# A nanobody against the bacterial arginine repressor, edit by edit

The target is a bacterial arginine repressor, a protein that regulates the genes of arginine metabolism. The site lies on a set of its β-strands and the loops adjoining them, and the binder is a nanobody (VHH). Every structure and every effect on binding described here is computed, not measured.

Target sequence: MCFYAHSYIFIQSDRRSSVLRSRRLALLAQLLGEHRYSSQEELVRALARTGAAVTQATLSRDLRSLGVGKRPDASGHPVYELPGPAIESLDRERQMLDLKTFVNEVRVAQNLVVVKTPPGHGSAVARAIDLMDFTGAVGSVAGDDTVLVVTEDLSAARRFRRRLDGIAGSLAGSAK

Starting nanobody: EVQLVESGGGLVQAGGSLRLSCVASGITLSNRILAWYRQPPGNERDWVATIFGSLSFYADSVKGRFTVSRDNAKNTLYLQMNSLEPEDTATYYCWDFAKEIWGQGTLVTVSS

A model of the two together, with the target as the first chain:
């Protein structure tokens, strides 16, 4: 499975301030899922080590936005814990953004769906498609600008296309 | 003119094997999305397998028994069918996604 770095979408921070906040929140959620933290100072240091330095005021707002609270661990020590619904909501927001932003064209023939993307975005779109968890999808493969989705039959392929058009069409504004 | 011509069908006992071939003319099969479908008697055409590059996808009913492959030098798509069952009885078609063309089909009959 090749690769694409998604650093392209990070290039223009002043144009994309809501995207930058979304990326910071995703990083914070990742840290909370991978490590145990008992103070905001620990979290500020962890974010700084990853290049995402924030003030404690910003961190406090971020934690509140994610619904993060302190819960006792198995030993009774309070640690910060990200609730499961907040993790799912952040993944879904990224999924929707990638589908709305990078789906250029969709073609269906028989049970096969081919999705065209800008160069370098095939893997991000394929990952977003996998997160759709569409019933009737057998699998997908991504190239640099292309995702093939294989479905069980033509009916499934048409349903998949309608689902995808609803997401991508709402941002693209395409009447076609 | 683009044509796909299937061959290799026939009568085989359950548990047996067959290899189907699909020879293309008018197109080069490399780097194309290609598939096999089958139509059982009296039924609709069902998807069997798809190949794109080095990756292959299979219907659940044939996984582990069938293998799709491509020989670019011979411009030929293959379907190796092992452990055949009576339910595999069908006319098998190859198909090209980009041109949306079908071959004429080759009949496979699996007797019990």
């Amino acid at each position: 499975m090749c690769f694409y770095a998604h650093s392209y979408i990070f290039i223009q921070s002043d144009r994309r301030s809501s995207v930058l906040r979304s990326r910071r929140l995703a990083l914070l959620a990742q840290l909370l899922g991978e490590h145990r933290y008992s103070s905001q100072e620990e979290l500020v240091r962890a974010l700084a080590r990853t290049g995402a330095a924030v003030t404690q005021a910003t961190l406090s707002r971020d934690l509140r936005s994610l619904g993060v609270g302190k819960r006792p661990d198995a030993s009774g020590h309070p640690v910060y814990e990200l609730p499961g619904p907040a993790i799912e909501s952040l993944d879904r927001e990224r999924q929707m953004l990638d589908l709305k932003t990078f789906v250029n064209e969709v073609r269906v023939a028989q049970n096969l769906v081919v999705v065209k993307t800008p160069p370098g975005h095939g893997s991000a779109v394929a990952r977003a498609i996998d997160l759709m968890d569409f019933t009737g999808a057998v699998g997908s493969v991504a190239g640099d600008d292309t995702v093939l989705v294989v479905t069980e039959d033509l009916s499934a392929a048409r349903r998949f296309r309608r689902r995808l058009d609803g997401i991508a069409g709402s941002l693209a504004g395409s009447a076609k | 003119e683009v044509q796909l011509v299937e061959s290799g069908g026939g009568l085989v006992q359950a548990g047996g094997s067959l290899r189907l071939s699909c020879v293309a003319s008018g197109i080069t099969l490399s780097n194309r999305i290609l598939a096999w479908y089958r139509q059982p008697p009296g039924n609709e055409r069902d998807w069997v397998a798809t190949i794109f590059g080095s990756l292959s996808f299979y219907a659940d009913s044939v996984k582990g028994r069938f293998t799709v492959s491509r020989d670019n030098a011979k411009n030929t798509l293959y379907l190796q069918m092992n452990s055949l069952e009576p339910e595999d009885t069908a006319t098998y078609y190859c198909w090209d996604f980009a041109k949306e063309i079908w071959g004429q089909g080759t009949l496979v009959t699996v007797s019990s």

Residues are numbered sequentially along each chain, not by an antibody scheme. The middle of the target's site is hydrophobic, built from L112, V114, V138, V141, L148 and V150, with the polar R107, Q110 and N111 along one side.

The nanobody covers this patch with I33 from CDR1, T50, F52, L55 and F57 from CDR2, and W95 and F97 from CDR3. Its framework residues Y37, W47 and W102 meet the target's Q110–N111 loop, and its E100 forms a salt bridge with the target's R107. Each mutant is made from the best nanobody so far, the working design, and is judged against it. All edits are to the nanobody.

## CDR1 and CDR3 on the hydrophobic strands

The first mutant carries I33V, and its predicted affinity sinks far below that of the working design. In CDR1, I33 rests against the target's L148. Valine keeps the branched shape but is one carbon smaller, and with it the nanobody cannot be placed reliably on the target. The extra reach may be needed to meet L148, although one contact hardly explains so large a drop.

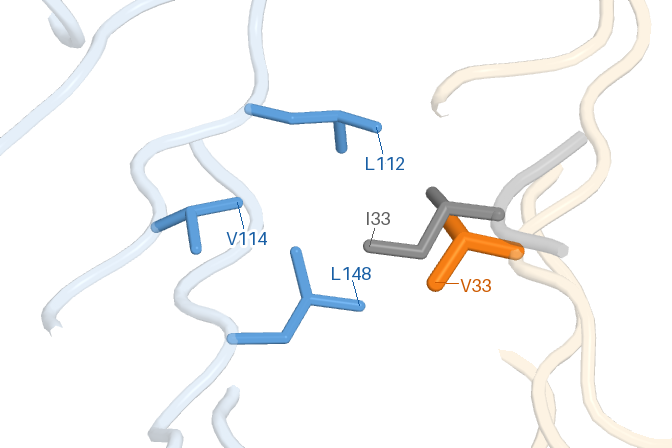
The I33V edit, with the old side chain in gray, the new one in orange and the target's L112, V114 and L148 in blue. Only one of the repeated predictions is pictured each time, with dashes for its possible hydrogen bonds; the text goes by what most predictions agree on, which may be fewer bonds.

As I read the prediction, F97V is a large loss for binding. F97 in CDR3 lies against the target's R107, A109, L112 and V114, and makes a backbone hydrogen bond to R107. The mutant has no dependable modelled complex, so its contacts are unknown. A small valine presumably cannot cover the surface that a ring spans.

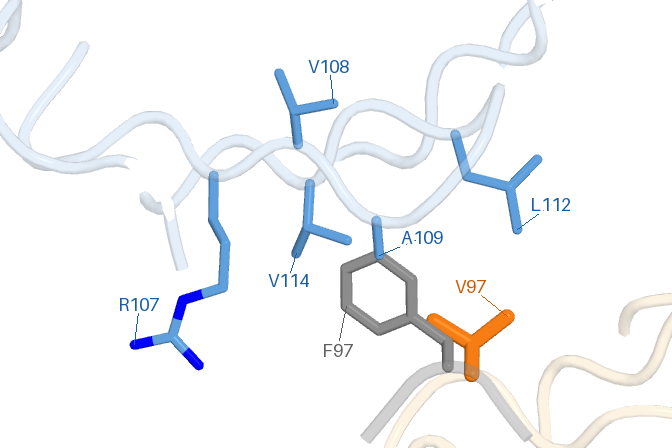
The F97V edit beside the target's R107, A109, L112 and V114.

Following F52I and W95S together, predicted binding is sharply reduced. Beforehand, F52 touches the target's V141 and L148, while W95 covers A109, Q110 and L112. Afterwards, no clear binding arrangement emerges. Removing both rings probably strips away much nonpolar packing, but the blame cannot be divided between the edits.

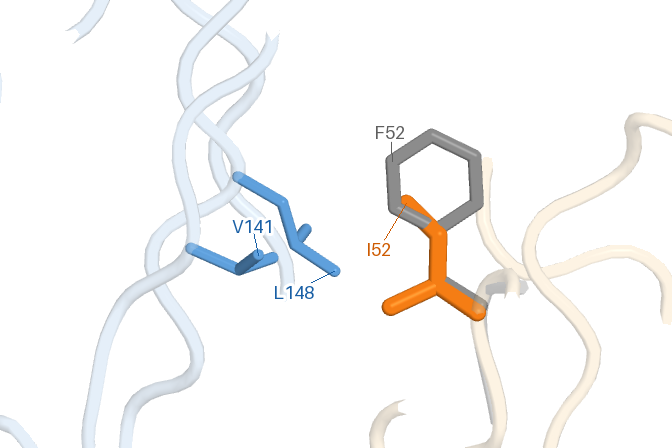
The F52I edit near the target's V141 and L148, with the mutant laid onto the earlier design's pose.

## CDR2 and its partners in CDR3

The Y58Q mutant's affinity is expected to stay about level with the working design. Y58 in CDR2 only grazes the target's V138, and glutamine makes no lasting contact. Nearby, the nanobody's F52 trades the target's V141 for T146, and its T50 slips off the target's L112. Position 58 seems to contribute little, and the starting nanobody remains the working design.

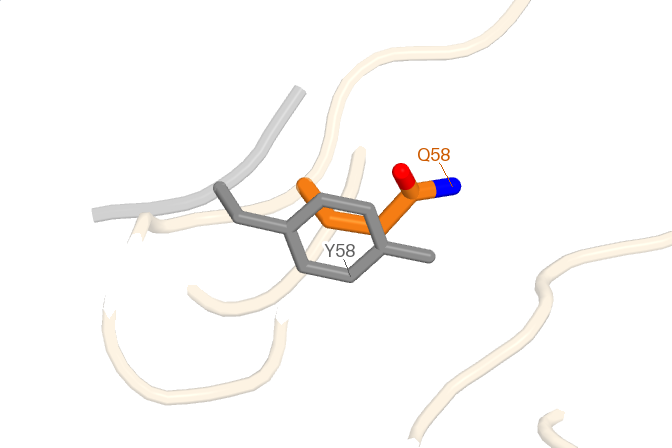
The Y58Q edit, with no target residue close enough to be drawn.

I take the pair F52V and F97V to be a heavy loss for modelled binding. These edits remove the ring lying on the target's V141 and L148 and the ring lying on R107, A109, L112 and V114, leaving no trustworthy fit. Since F97V does comparable harm alone, this mutant says little about valine at 52.

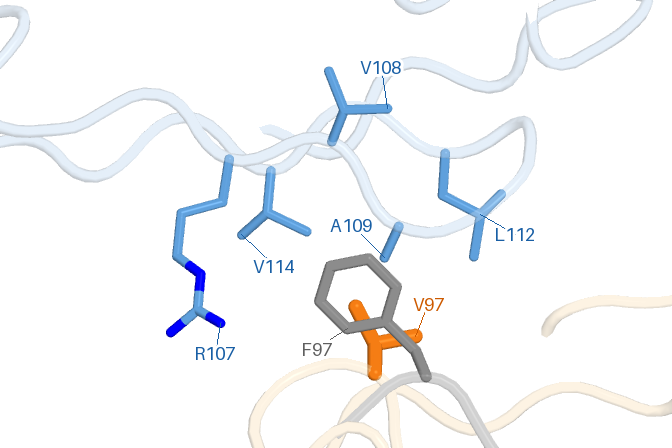
The F97V edit of this pair, with the target's R107, A109, L112 and V114.

Following T50I, predicted binding is enhanced. T50 in CDR2 touches only the target's L112, whereas isoleucine keeps that contact and also reaches V150. The nanobody's F52 picks up the target's T146 as well. Threonine and isoleucine branch at the same carbon, so the likely benefit is a slightly longer, wholly nonpolar side chain where a hydroxyl sat among hydrophobic neighbours. T50I joins the working design.

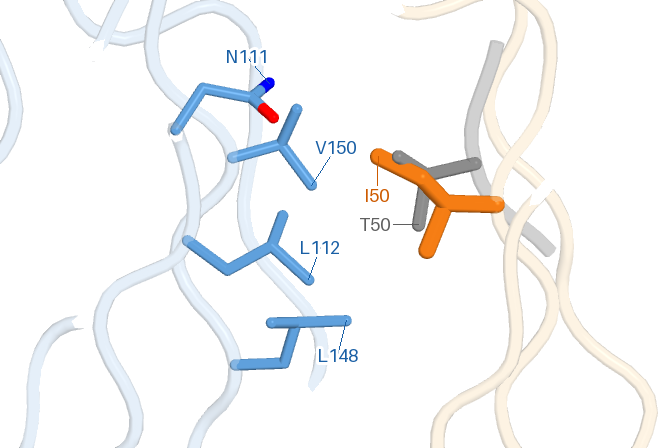
The T50I edit among the target's N111, L112, L148 and V150.

With I50F and W95Y, computed affinity falls far below the working design. I50 sits on the target's L112 and V150, and W95 on A109, Q110 and L112, but the mutant cannot be positioned with any certainty. Phenylalanine may crowd position 50, tyrosine may cover too little at 95, or both. Neither edit is kept.

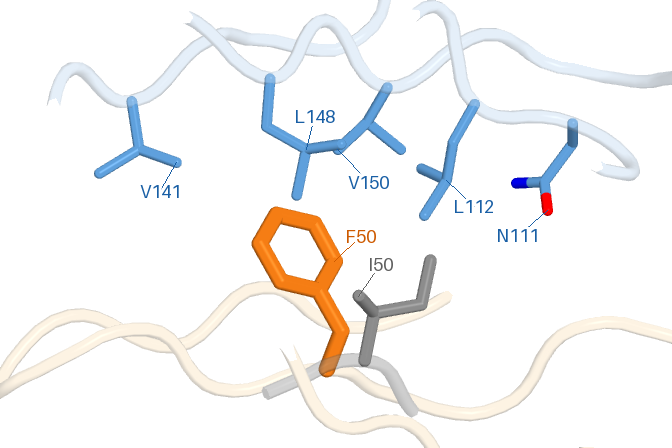
The I50F edit with the target's N111, L112, V141, L148 and V150.

The way I see it, F52W with F97Y is a predicted gain for binding. In the working design, F52 contacts the target's T146 and L148. The broader tryptophan keeps both and extends over V141, A142 and G143. Y97 stays on the target's R107, A109 and V114, but gives up L112 and the backbone hydrogen bond to R107.

Elsewhere, the nanobody's W47 gains a hydrogen bond to the backbone of the target's E152, its A98 loses a backbone hydrogen bond to R107, and its E100 leaves A109. The wider footprint of W52 is a tempting explanation, but neither edit is tested alone, so the credit belongs to the pair. Both are carried forward.

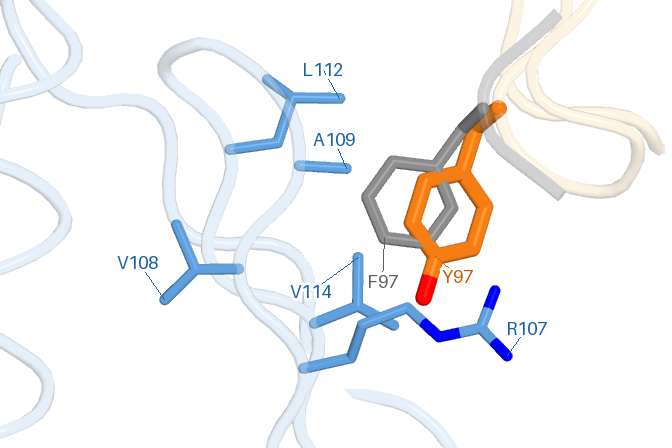
The F97Y edit against the target's R107, A109, L112 and V114.

## The rim of the interface

Following L55N, modelled binding is enhanced. Leucine and asparagine at this CDR2 position both touch the target's V141, so the contacts do not explain the gain. One possibility is that the position is partly exposed to water, where an amide is more comfortable than a hydrocarbon. L55N enters the working design.

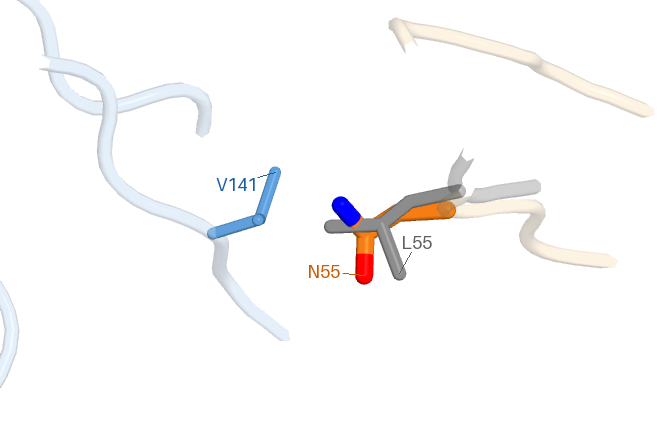
The L55N edit next to the target's V141.

The A98S mutant's predicted affinity stays roughly level with the working design. By this stage A98 in CDR3 has no persistent contact, and serine restores the backbone hydrogen bond to the target's R107. Such a bond may simply replace one made with water, which is why an added contact need not be an improvement. Alanine stays.

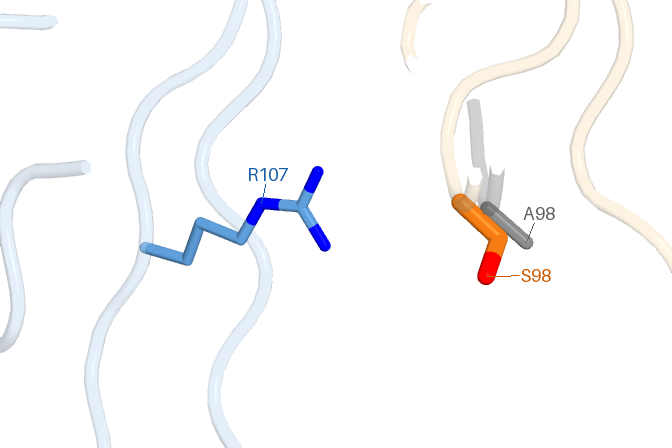
The A98S edit next to the target's R107.

## CDR2 around the target's V150

To my eye, I50Y is a large loss for predicted binding. I50 nestles against the target's L112 and V150, while the tyrosine mutant yields no convincing complex. A rigid ring with a polar tip is probably too bulky here. That reading also fits the earlier mutant containing I50F.

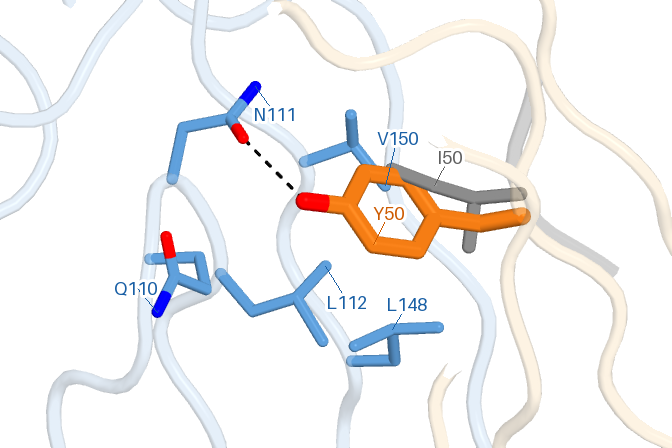
The I50Y edit among the target's Q110, N111, L112, L148 and V150.

Following I50Y and F57I together, computed binding is greatly reduced. Here there are new contacts to inspect. Y50 retains the target's L112 and V150 and adds a hydrogen bond to N111. F57 spans the target's G139, S140, V141 and V150, and isoleucine loses G139. The bond from the nanobody's W47 to the target's E152 also disappears. The new hydrogen bond apparently cannot offset a poorer fit, and because I50Y is so damaging alone, the share due to F57I is unclear.

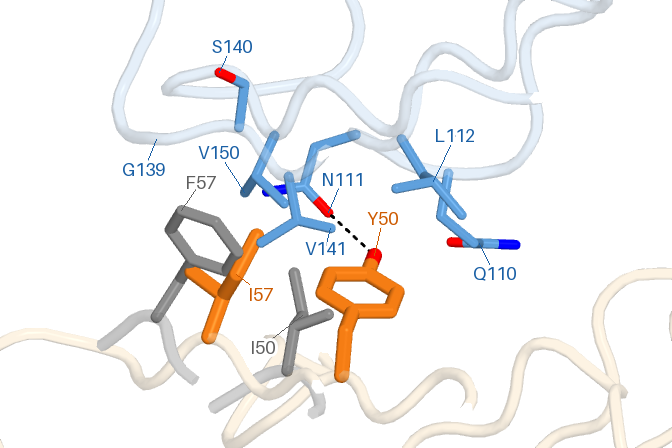
The F57I and I50Y edits with the target's N111, L112, G139, S140, V141 and V150.

The F57L mutant's affinity is predicted to sink below the working design. Leucine holds on to the target's G139 and V150 but lets go of S140 and V141. Glycine and serine leave a strand's backbone fairly open, and a flat ring probably lies along it better than a branched side chain does.

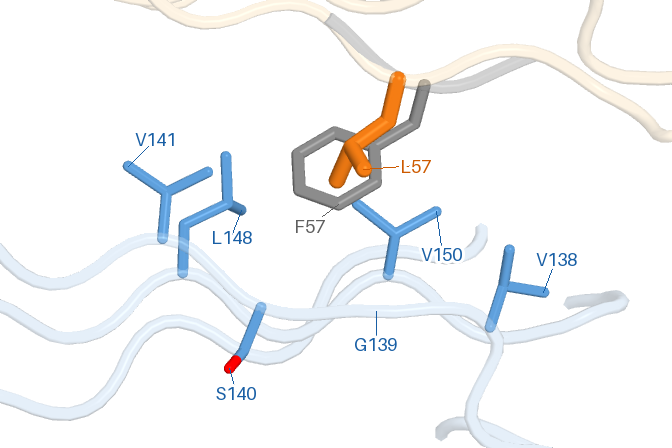
The F57L edit over the target's G139, S140, V141 and V150.

I read F57R as a severe loss for modelled binding. The ring that covers the target's G139, S140, V141 and V150 gives way to a long, charged side chain, and no reliable placement is found. Burying a charge on this largely nonpolar surface would be costly, which may be why arginine fares worse than leucine.

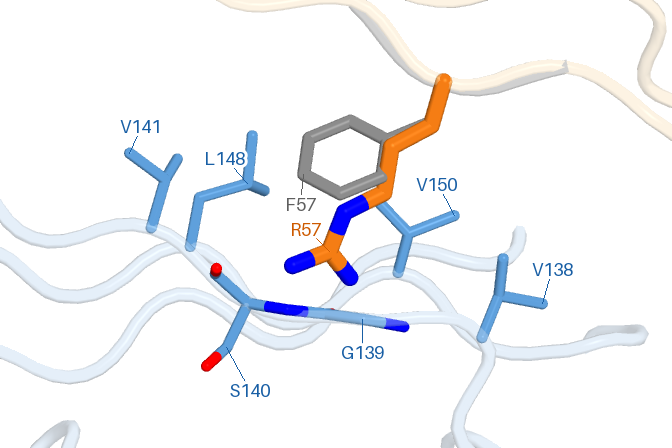
The F57R edit near the target's G139, S140, V141 and V150, with the mutant laid onto the earlier design's pose.

Following I50T and F57L, expected binding is reduced. Where I50 sits firmly on the target's L112 and V150, threonine only brushes them and L148. L57 keeps the target's G139, V141 and V150 but loses S140, and the nanobody's W47 no longer bonds to E152. The result agrees with the earlier single edits, which favor isoleucine at 50 and phenylalanine at 57, and the working design retains both residues.

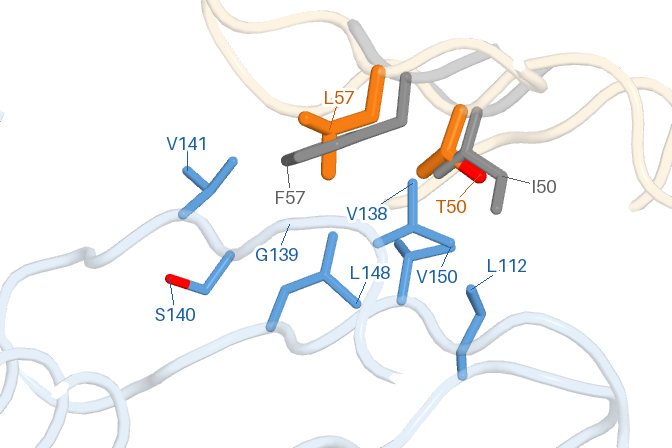
The F57L and I50T edits with the target's L112, G139, S140, V141, L148 and V150.

## The edge of CDR3

The K99R mutant's computed affinity stays about level with the working design. Neither lysine nor arginine at this position makes a sustained contact with the target, and the positive charge is unchanged, so the target probably sees little difference. The edit is not kept.

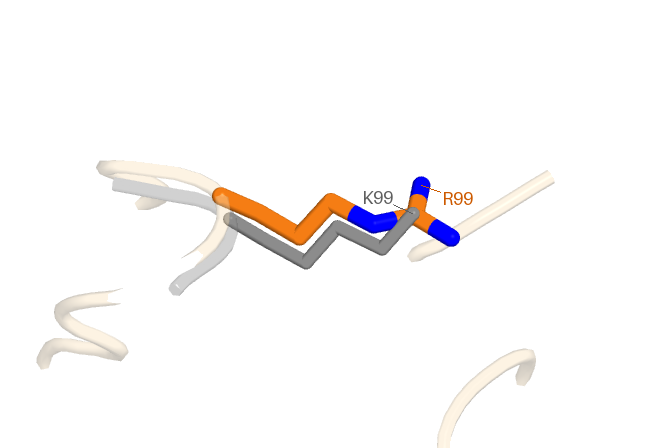
The K99R edit, with no target residue near enough to be drawn.

## What this target wants from a binder

The best design carries T50I, F52W, L55N and F97Y. It is predicted to bind far better than the starting nanobody, and its interface is modelled with confidence.

Final nanobody: EVQLVESGGGLVQAGGSLRLSCVASGITLSNRILAWYRQPPGNERDWVAIIWGSNSFYADSVKGRFTVSRDNAKNTLYLQMNSLEPEDTATYYCWDYAKEIWGQGTLVTVSS

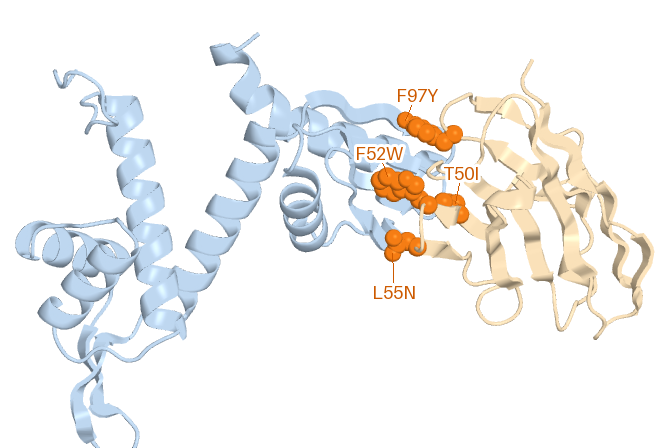
The whole final complex, with the target in pale blue, the nanobody in pale orange and the side chains that differ from the start as orange spheres.

The predictions favor a binder that covers the target's hydrophobic strands with side chains of closely matched size. Isoleucine suits position 33, over the target's L148, and position 50, over L112 and V150. Broader surfaces call for rings: the nanobody's F57 along the target's G139–V141, and W52 and Y97, supported only as a pair, over the V141–L148 region and the R107–V114 region respectively. The nanobody's W95 also looks worth keeping, although it is only ever changed alongside another residue. Its framework aromatics Y37, W47 and W102 still meet the target's Q110–N111 loop but are untested.

At the nanobody's rim, the predictions prefer asparagine to leucine at 55 and are indifferent to the edits tried at 58, 98 and 99. They argue against shrinking 33 or 97 to valine, putting a bulky ring at 50, and replacing the ring at 57 with a branched side chain or, above all, a charged arginine.